# Varying a nanobody against a Dabb family protein

The target was a Dabb family protein from Bacteroidota: MITHSVFFKLKFPKGSSEETTFLSAAARLSTLPRVINFATLKQTSTKNDFDYGLTMEFENQEDYDGYNIHSEHVRFVDTYWEAYVEKFMEIDYEVIG

The starting nanobody, numbered sequentially along its chain, was: EVQLVESGGGVVQPGGSLRLSCAASGFTISGSIMYWYRQAAGIERELIASITGSGITDYADSVKGRFTISRDNSENTMYLQMNSLRAEDTGLYYCVKKPDLGGIITAESFGKHWGQGTLVTVSS

A model of the two together, with the target as the first chain:
Amino acid sequence: MITHSVFFKLKFPKGSSEETTFLSAAARLSTLPRVINFATLKQTSTKNDFDYGLTMEFENQEDYDGYNIHSEHVRFVDTYWEAYVEKFMEIDYEVIG
Amino acid sequence: EVQLVESGGGVVQPGGSLRLSCAASGFTISGSIMYWYRQAAGIERELIASITGSGITDYADSVKGRFTISRDNSENTMYLQMNSLRAEDTGLYYCVKKPDLGGIITAESFGKHWGQGTLVTVSS
């Protein structure tokens, strides 16, 4: 089980129409094949300036690889991610205990 | 520095074949997700084929069954074999690398890496 996590800050202010558009588009990624336990996350800590996160799980590397090249995922990146995200950090992991 | 150089484009009759090549430098293609996009005049760029580091591939419906993406890791080169070419396949074909996503990534570093493109013209 692989957990895919990405944390990000948008170029647009909280409450903007651009923010709503982006988060709605990101939520549709939950419908892609093999995506498990998709969640959109809002940061509550003030220790860094990322505002949001996305998390999801895949049973194995093949499922994750298929997600990465899926046309809807690529379209989301081309249309929304590159234009709306100011910065992000991605960490993928699995449970070890 | 990432560099992508496409070659193999040309003029071909309908039903013909072409093989495009993308020579990569500055990174190892076996560890990267790579794409072919194409752009016809007056139209948005279209994603037509993808390959992952593990060799998983995907294709647009418009080319599925006619085009094959592959790579030669020893030559650090990606290929697009195009068969049964049609007039609507005419366009500029781009080799594209997905950016590395390690650490904190800022907007300046997000963009895919694009080659300059190779022109394919399918005409009778």

Nothing was measured in the lab: every structure and every outcome came from a computational prediction.

## I105V

Here I105V raised predicted binding. In the binder's CDR3, I105 lay against target F88 and shared a main-chain hydrogen bond with it. Valine, also β-branched but one carbon smaller, kept both interactions, so the contacts did not explain the gain. This variant became the running best.

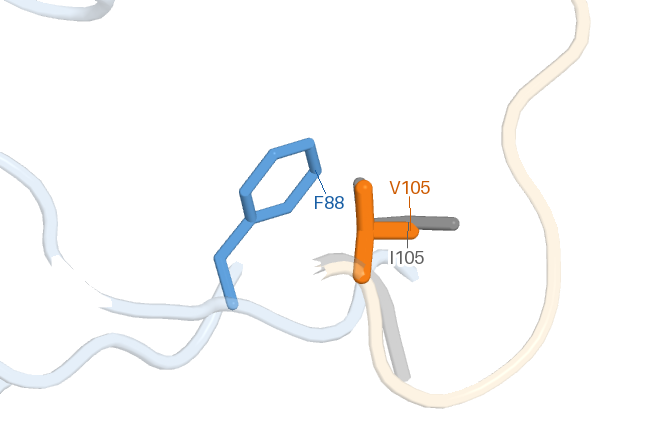
I105V beside target F88, with the old side chain gray, the new one orange and target residues blue. Here and below, any dashes link polar atoms that lie close in one sampled model; some don't hold up in repeat predictions, and the text doesn't count them.

## T52K and S54R

The effect of T52K and S54R on modelled binding, judged against the running best, was a large reduction. In CDR2, T52 had rested on target D65 and I69, and S54 had hydrogen-bonded to D65. Positive charges near an aspartate might look attractive, but the variant could not be placed reliably on the target. Perhaps the long side chains did not fit where short ones had sat. Neither swap was kept.

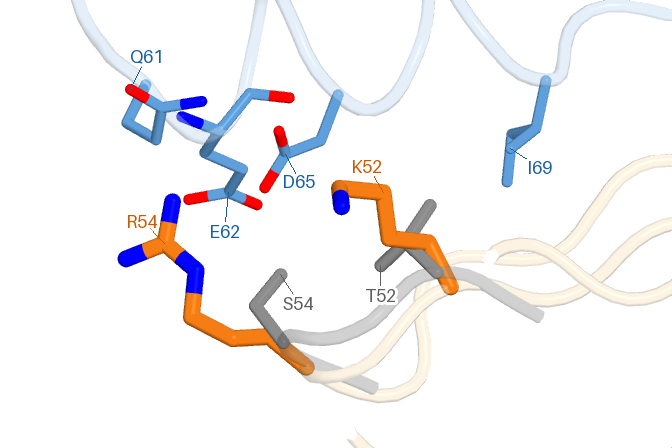
T52K and S54R with target Q61, E62, D65 and I69.

## S50D and T52E

What S50D and T52E did, basically, was sharply reduce predicted binding. Both original CDR2 residues had touched target I69, with T52 also meeting D65, and the variant had no trustworthy bound arrangement. Carboxylates would plausibly be costly beside a hydrophobic isoleucine and an acidic aspartate, though the blame could not be divided. Both were dropped.

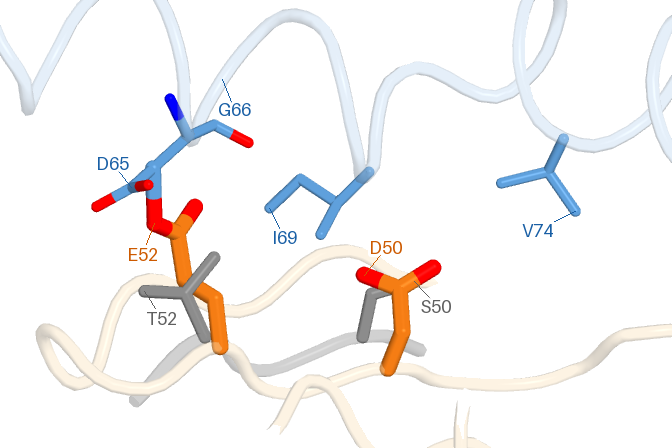
S50D and T52E with target D65, G66, I69 and V74.

## K98N and T106Y

Introducing K98N and T106Y into CDR3 gave an improvement in computed binding. K98 had hydrogen-bonded to target N68, whereas N98 found no lasting partner. T106 had only grazed target E86 and K87, while Y106 settled against K87. An aromatic ring can cover a lysine's aliphatic stem, which may have outweighed the lost bond, but neither swap was tested alone. Both were carried forward.

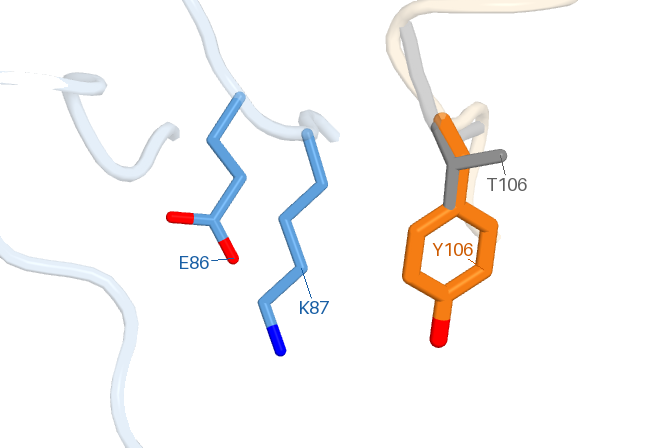
T106Y with target E86 and K87.

## Y35R and A107V

Here Y35R with A107V greatly lowered predicted binding. Y35 in CDR1 had leaned on target V74, and A107 in CDR3 had sat against target E86, hydrogen-bonded backbone to backbone. No convincing complex emerged afterwards. Putting a charge in place of a ring beside V74 was one plausible cause, though the new valine could have contributed. The running best stood.

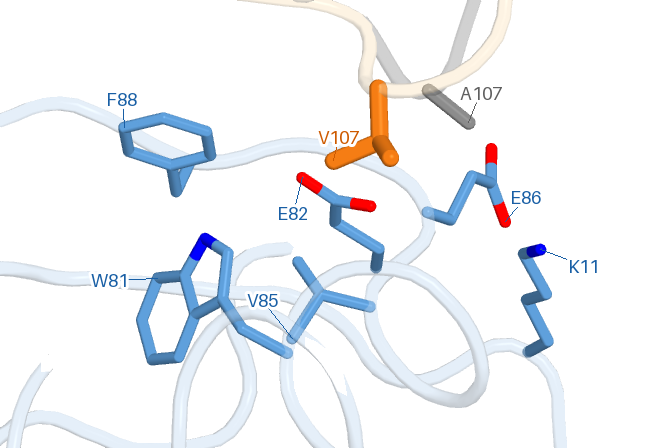
A107V with target K11, W81, E82, V85, E86 and F88.

## T52R

Judged against the running best, the effect of T52R was a steep fall in expected binding. Threonine had fitted against target D65 and I69; with arginine, the binder's placement became uncertain. A single long, charged residue here was thus enough to undo the model, suggesting that position 52 had also contributed to the earlier CDR2 losses. The swap was discarded.

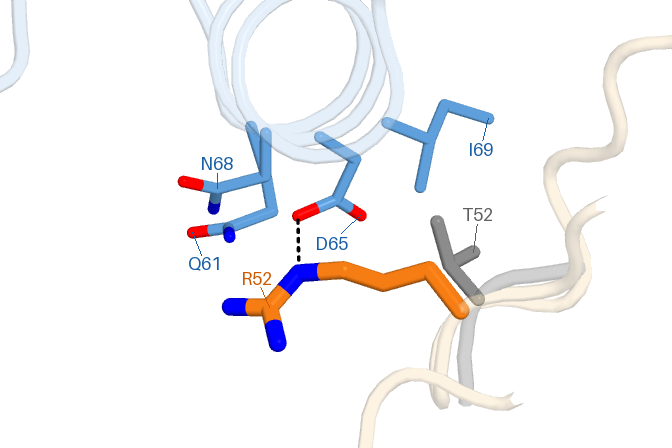
T52R with target Q61, D65, N68 and I69.

## S50V

What S50V did was cut predicted binding severely. Valine still touched target I69, as serine had, so the contacts offered no clear explanation. This CDR2 site may need serine's small size or its hydroxyl, despite the hydrophobic neighbour. Serine stayed.

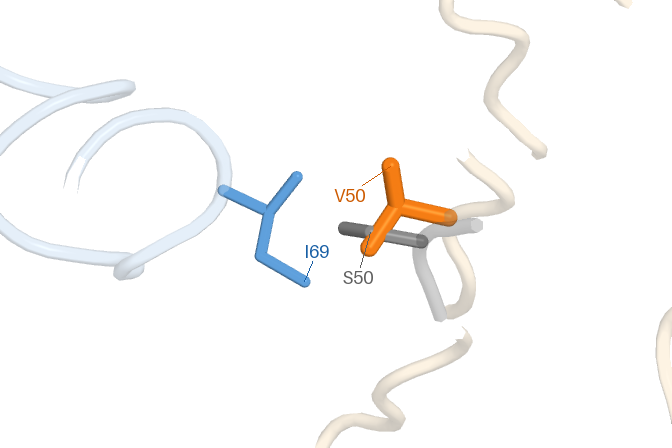
S50V beside target I69.

## V105Y and A107L

Introducing V105Y and A107L brought a large decline in modelled binding. Y105 preserved both the contact and the main-chain bond with target F88. L107, however, reached to target K11 and gave up alanine's contact and backbone bond with E86. Loosening CDR3 from that target strand may have been the cost, and a salt bridge gained between binder K112 and target E82 did not rescue the variant. Neither swap was retained.

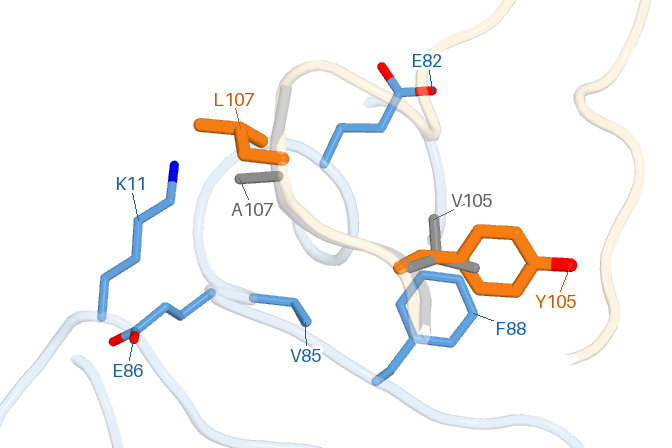
V105Y and A107L with target K11, E82, V85, E86 and F88.

## S50F and G103L

Here S50F and G103L lowered predicted binding drastically. Binder S50 had adjoined target I69, and G103 in CDR3 had skimmed target F88, M89 and E90. The variant gave no dependable complex to inspect. A bulky ring at a site that had not tolerated valine was the likelier culprit, although losing glycine's flexibility could also have hurt. Both were set aside.

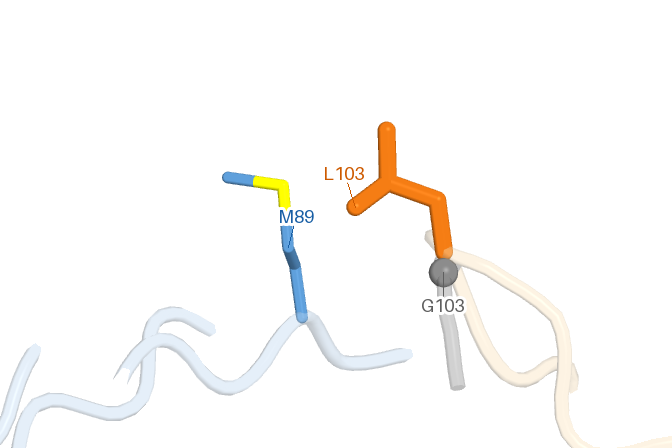
G103L beside target M89.

## T52I

The effect of T52I on computed binding was about neutral. Isoleucine lay against target D65 and I69 just as threonine had. Both are β-branched and uncharged, which may be why this swap was tolerated when variants with lysine, glutamate or arginine here were not. The running best kept threonine.

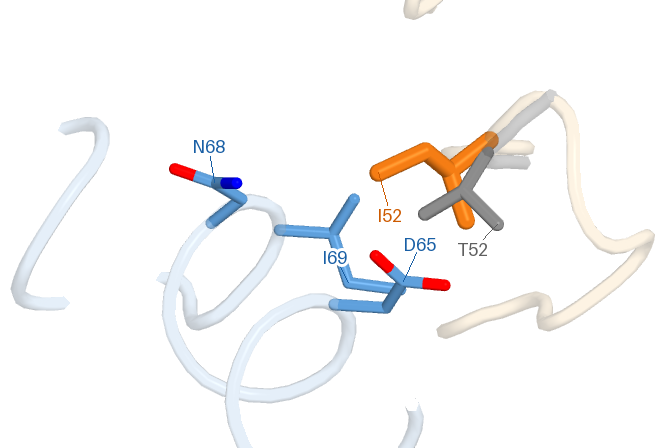
T52I with target D65, N68 and I69.

## T57D

What T57D did, basically, was leave predicted binding as it was. Old and new residues alike only brushed target I69, so this CDR2 position was probably too peripheral for the charge to matter. The swap was not adopted.

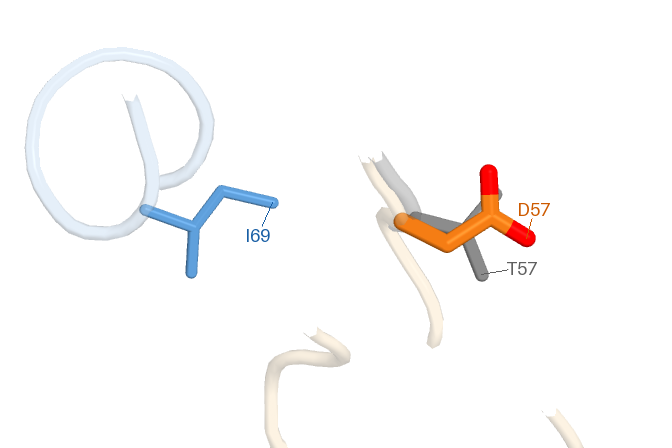
T57D near target I69.

## I56V and A107I

With I56V and A107I came an improvement in modelled binding. In CDR2, V56 maintained isoleucine's contacts with target E62 and D65. I107 held the backbone bond and contact with target E86 and spread onto E82, V85 and F88, while binder F110 exchanged target V85 for V77. Filling more space without breaking the strand pairing seemed the likely benefit, though neither swap was isolated. Both entered the running best.

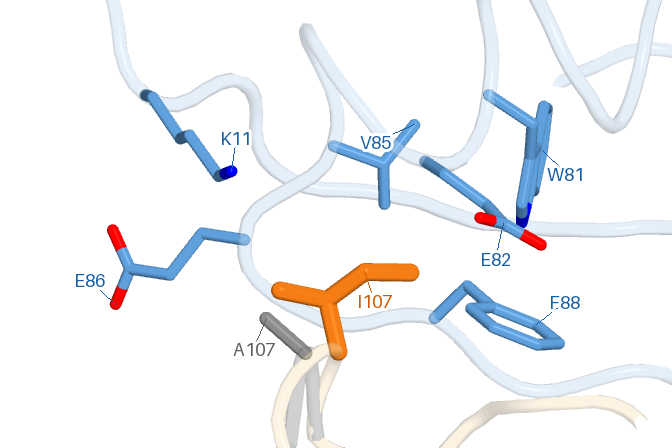
A107I with target K11, W81, E82, V85, E86 and F88.

## Y106D and I107A

Here Y106D and I107A lowered predicted binding. Where tyrosine had covered target K87, D106 hardly reached it or E86, and A107 kept only the backbone bond to E86. Binder T52 also lost a hydrogen bond to target D65, and V56 its contact with target E62, while F110 returned from target V77 to V85.

A hydrogen bond gained from binder Y37 to target D78 and a salt bridge from binder K112 to target E82 did not make up the difference. The result suggested that close side-chain packing mattered along this stretch, and both swaps were dropped.

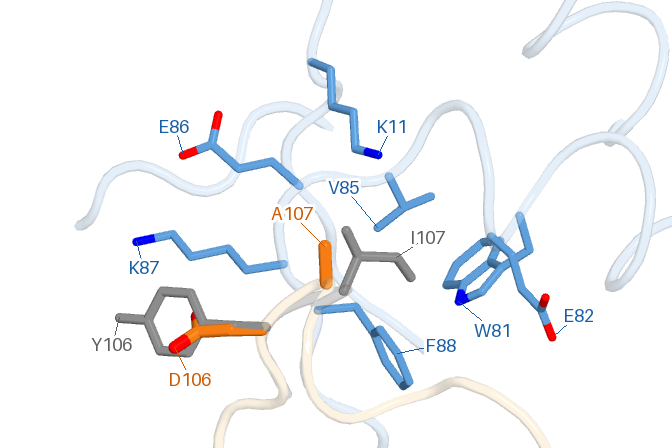
Y106D and I107A with target K11, W81, E82, V85, E86, K87 and F88.

## G111H

The effect of G111H on expected binding, judged against the running best, was an improvement. Neither residue at this CDR3 position made a persistent contact with the target, so the contacts could not account for it. Replacing glycine may have steadied the loop between binder F110 and K112. Histidine was carried forward.

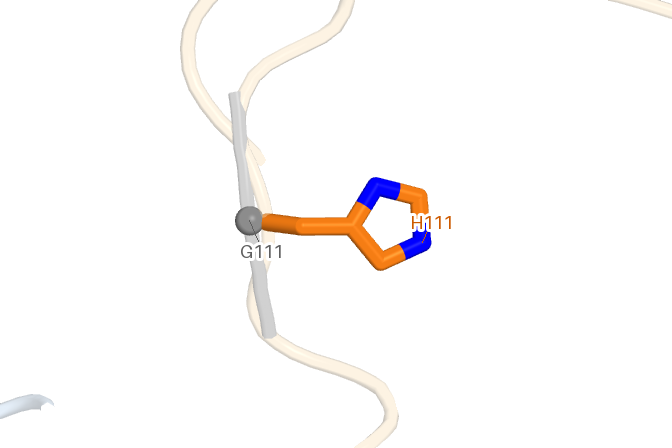
G111H, with no target residue near enough to draw.

## F110Y

What F110Y did was leave predicted binding essentially unchanged. F110 in CDR3 had nestled among target V77, W81, E82 and F88, and tyrosine kept all but E82. The ring apparently did the work in this largely hydrophobic patch, with no net benefit from the hydroxyl. Phenylalanine remained.

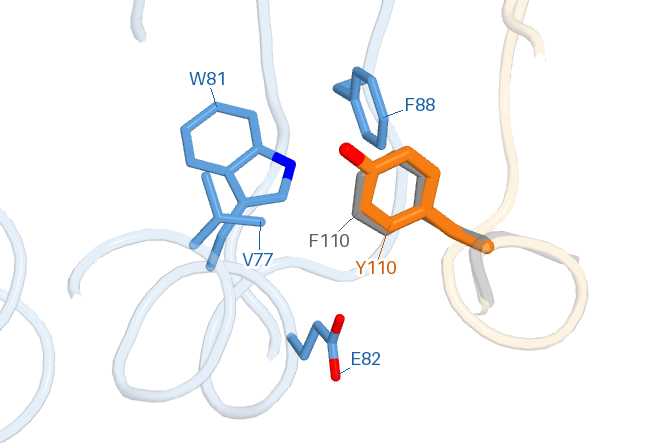
F110Y with target V77, W81, E82 and F88.

## G103Y and I107P

Introducing G103Y and I107P produced a steep decline in computed binding. Y103, like glycine, made only glancing contact, now with target F88 and M89. P107 still touched target E86 but lost E82, V85 and F88, and binder F110 slipped from target V77 to V85. Proline has no amide hydrogen to donate, and the backbone bond to E86 disappeared too, probably contributing to the loss. Neither swap was kept.

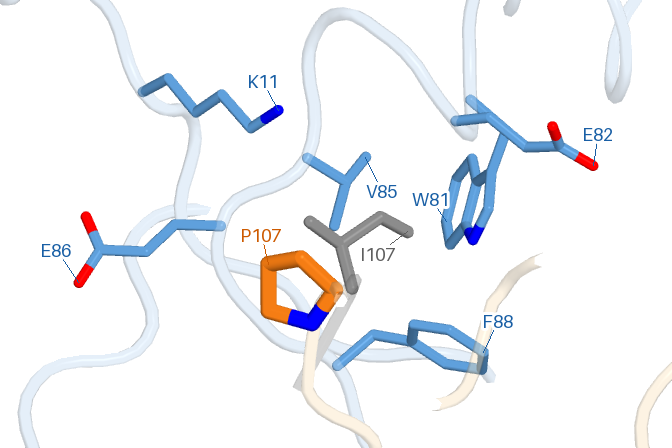
I107P with target K11, W81, E82, V85, E86 and F88.

## The final design

The best design combined I56V, K98N, I105V, T106Y, A107I and G111H. It had a confidently modelled interface and was predicted to bind far better than the starting nanobody.

Its sequence was: EVQLVESGGGVVQPGGSLRLSCAASGFTISGSIMYWYRQAAGIERELIASITGSGVTDYADSVKGRFTISRDNSENTMYLQMNSLRAEDTGLYYCVKNPDLGGIVYIESFHKHWGQGTLVTVSS

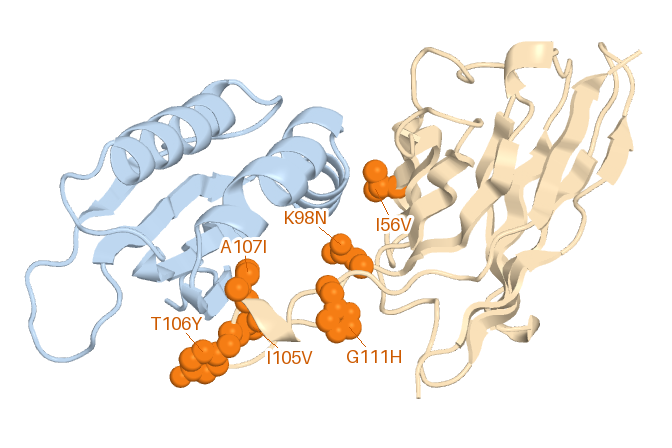
The final complex, with the target pale blue, the binder pale orange and side chains that differ from the start as orange spheres.

## What this target wants from a binder

The predictions favored a CDR3 paired with the target's strand, through backbone bonds from binder 105 to target F88 and from binder 107 to target E86. The preferred side chains were valine at 105 and, each as part of a double swap, tyrosine at 106 over target K87 and isoleucine at 107. Either phenylalanine or tyrosine served at 110, against target V77, W81 and F88, and histidine outperformed glycine at 111. Binder L101 and I104 added hydrophobic contact and K112 a salt bridge to target D78, though none was varied.

Against the target's helical surface from E62 to I69, the models favored compact, uncharged binder residues: serine at 50 and 54, threonine or isoleucine at 52, and valine or isoleucine at 56. They disfavored variants that enlarged 50, put long charged side chains at 52, or lost the backbone bond at 107. Arginine at 35 or 54 was also suspect, although each was seen only alongside another swap.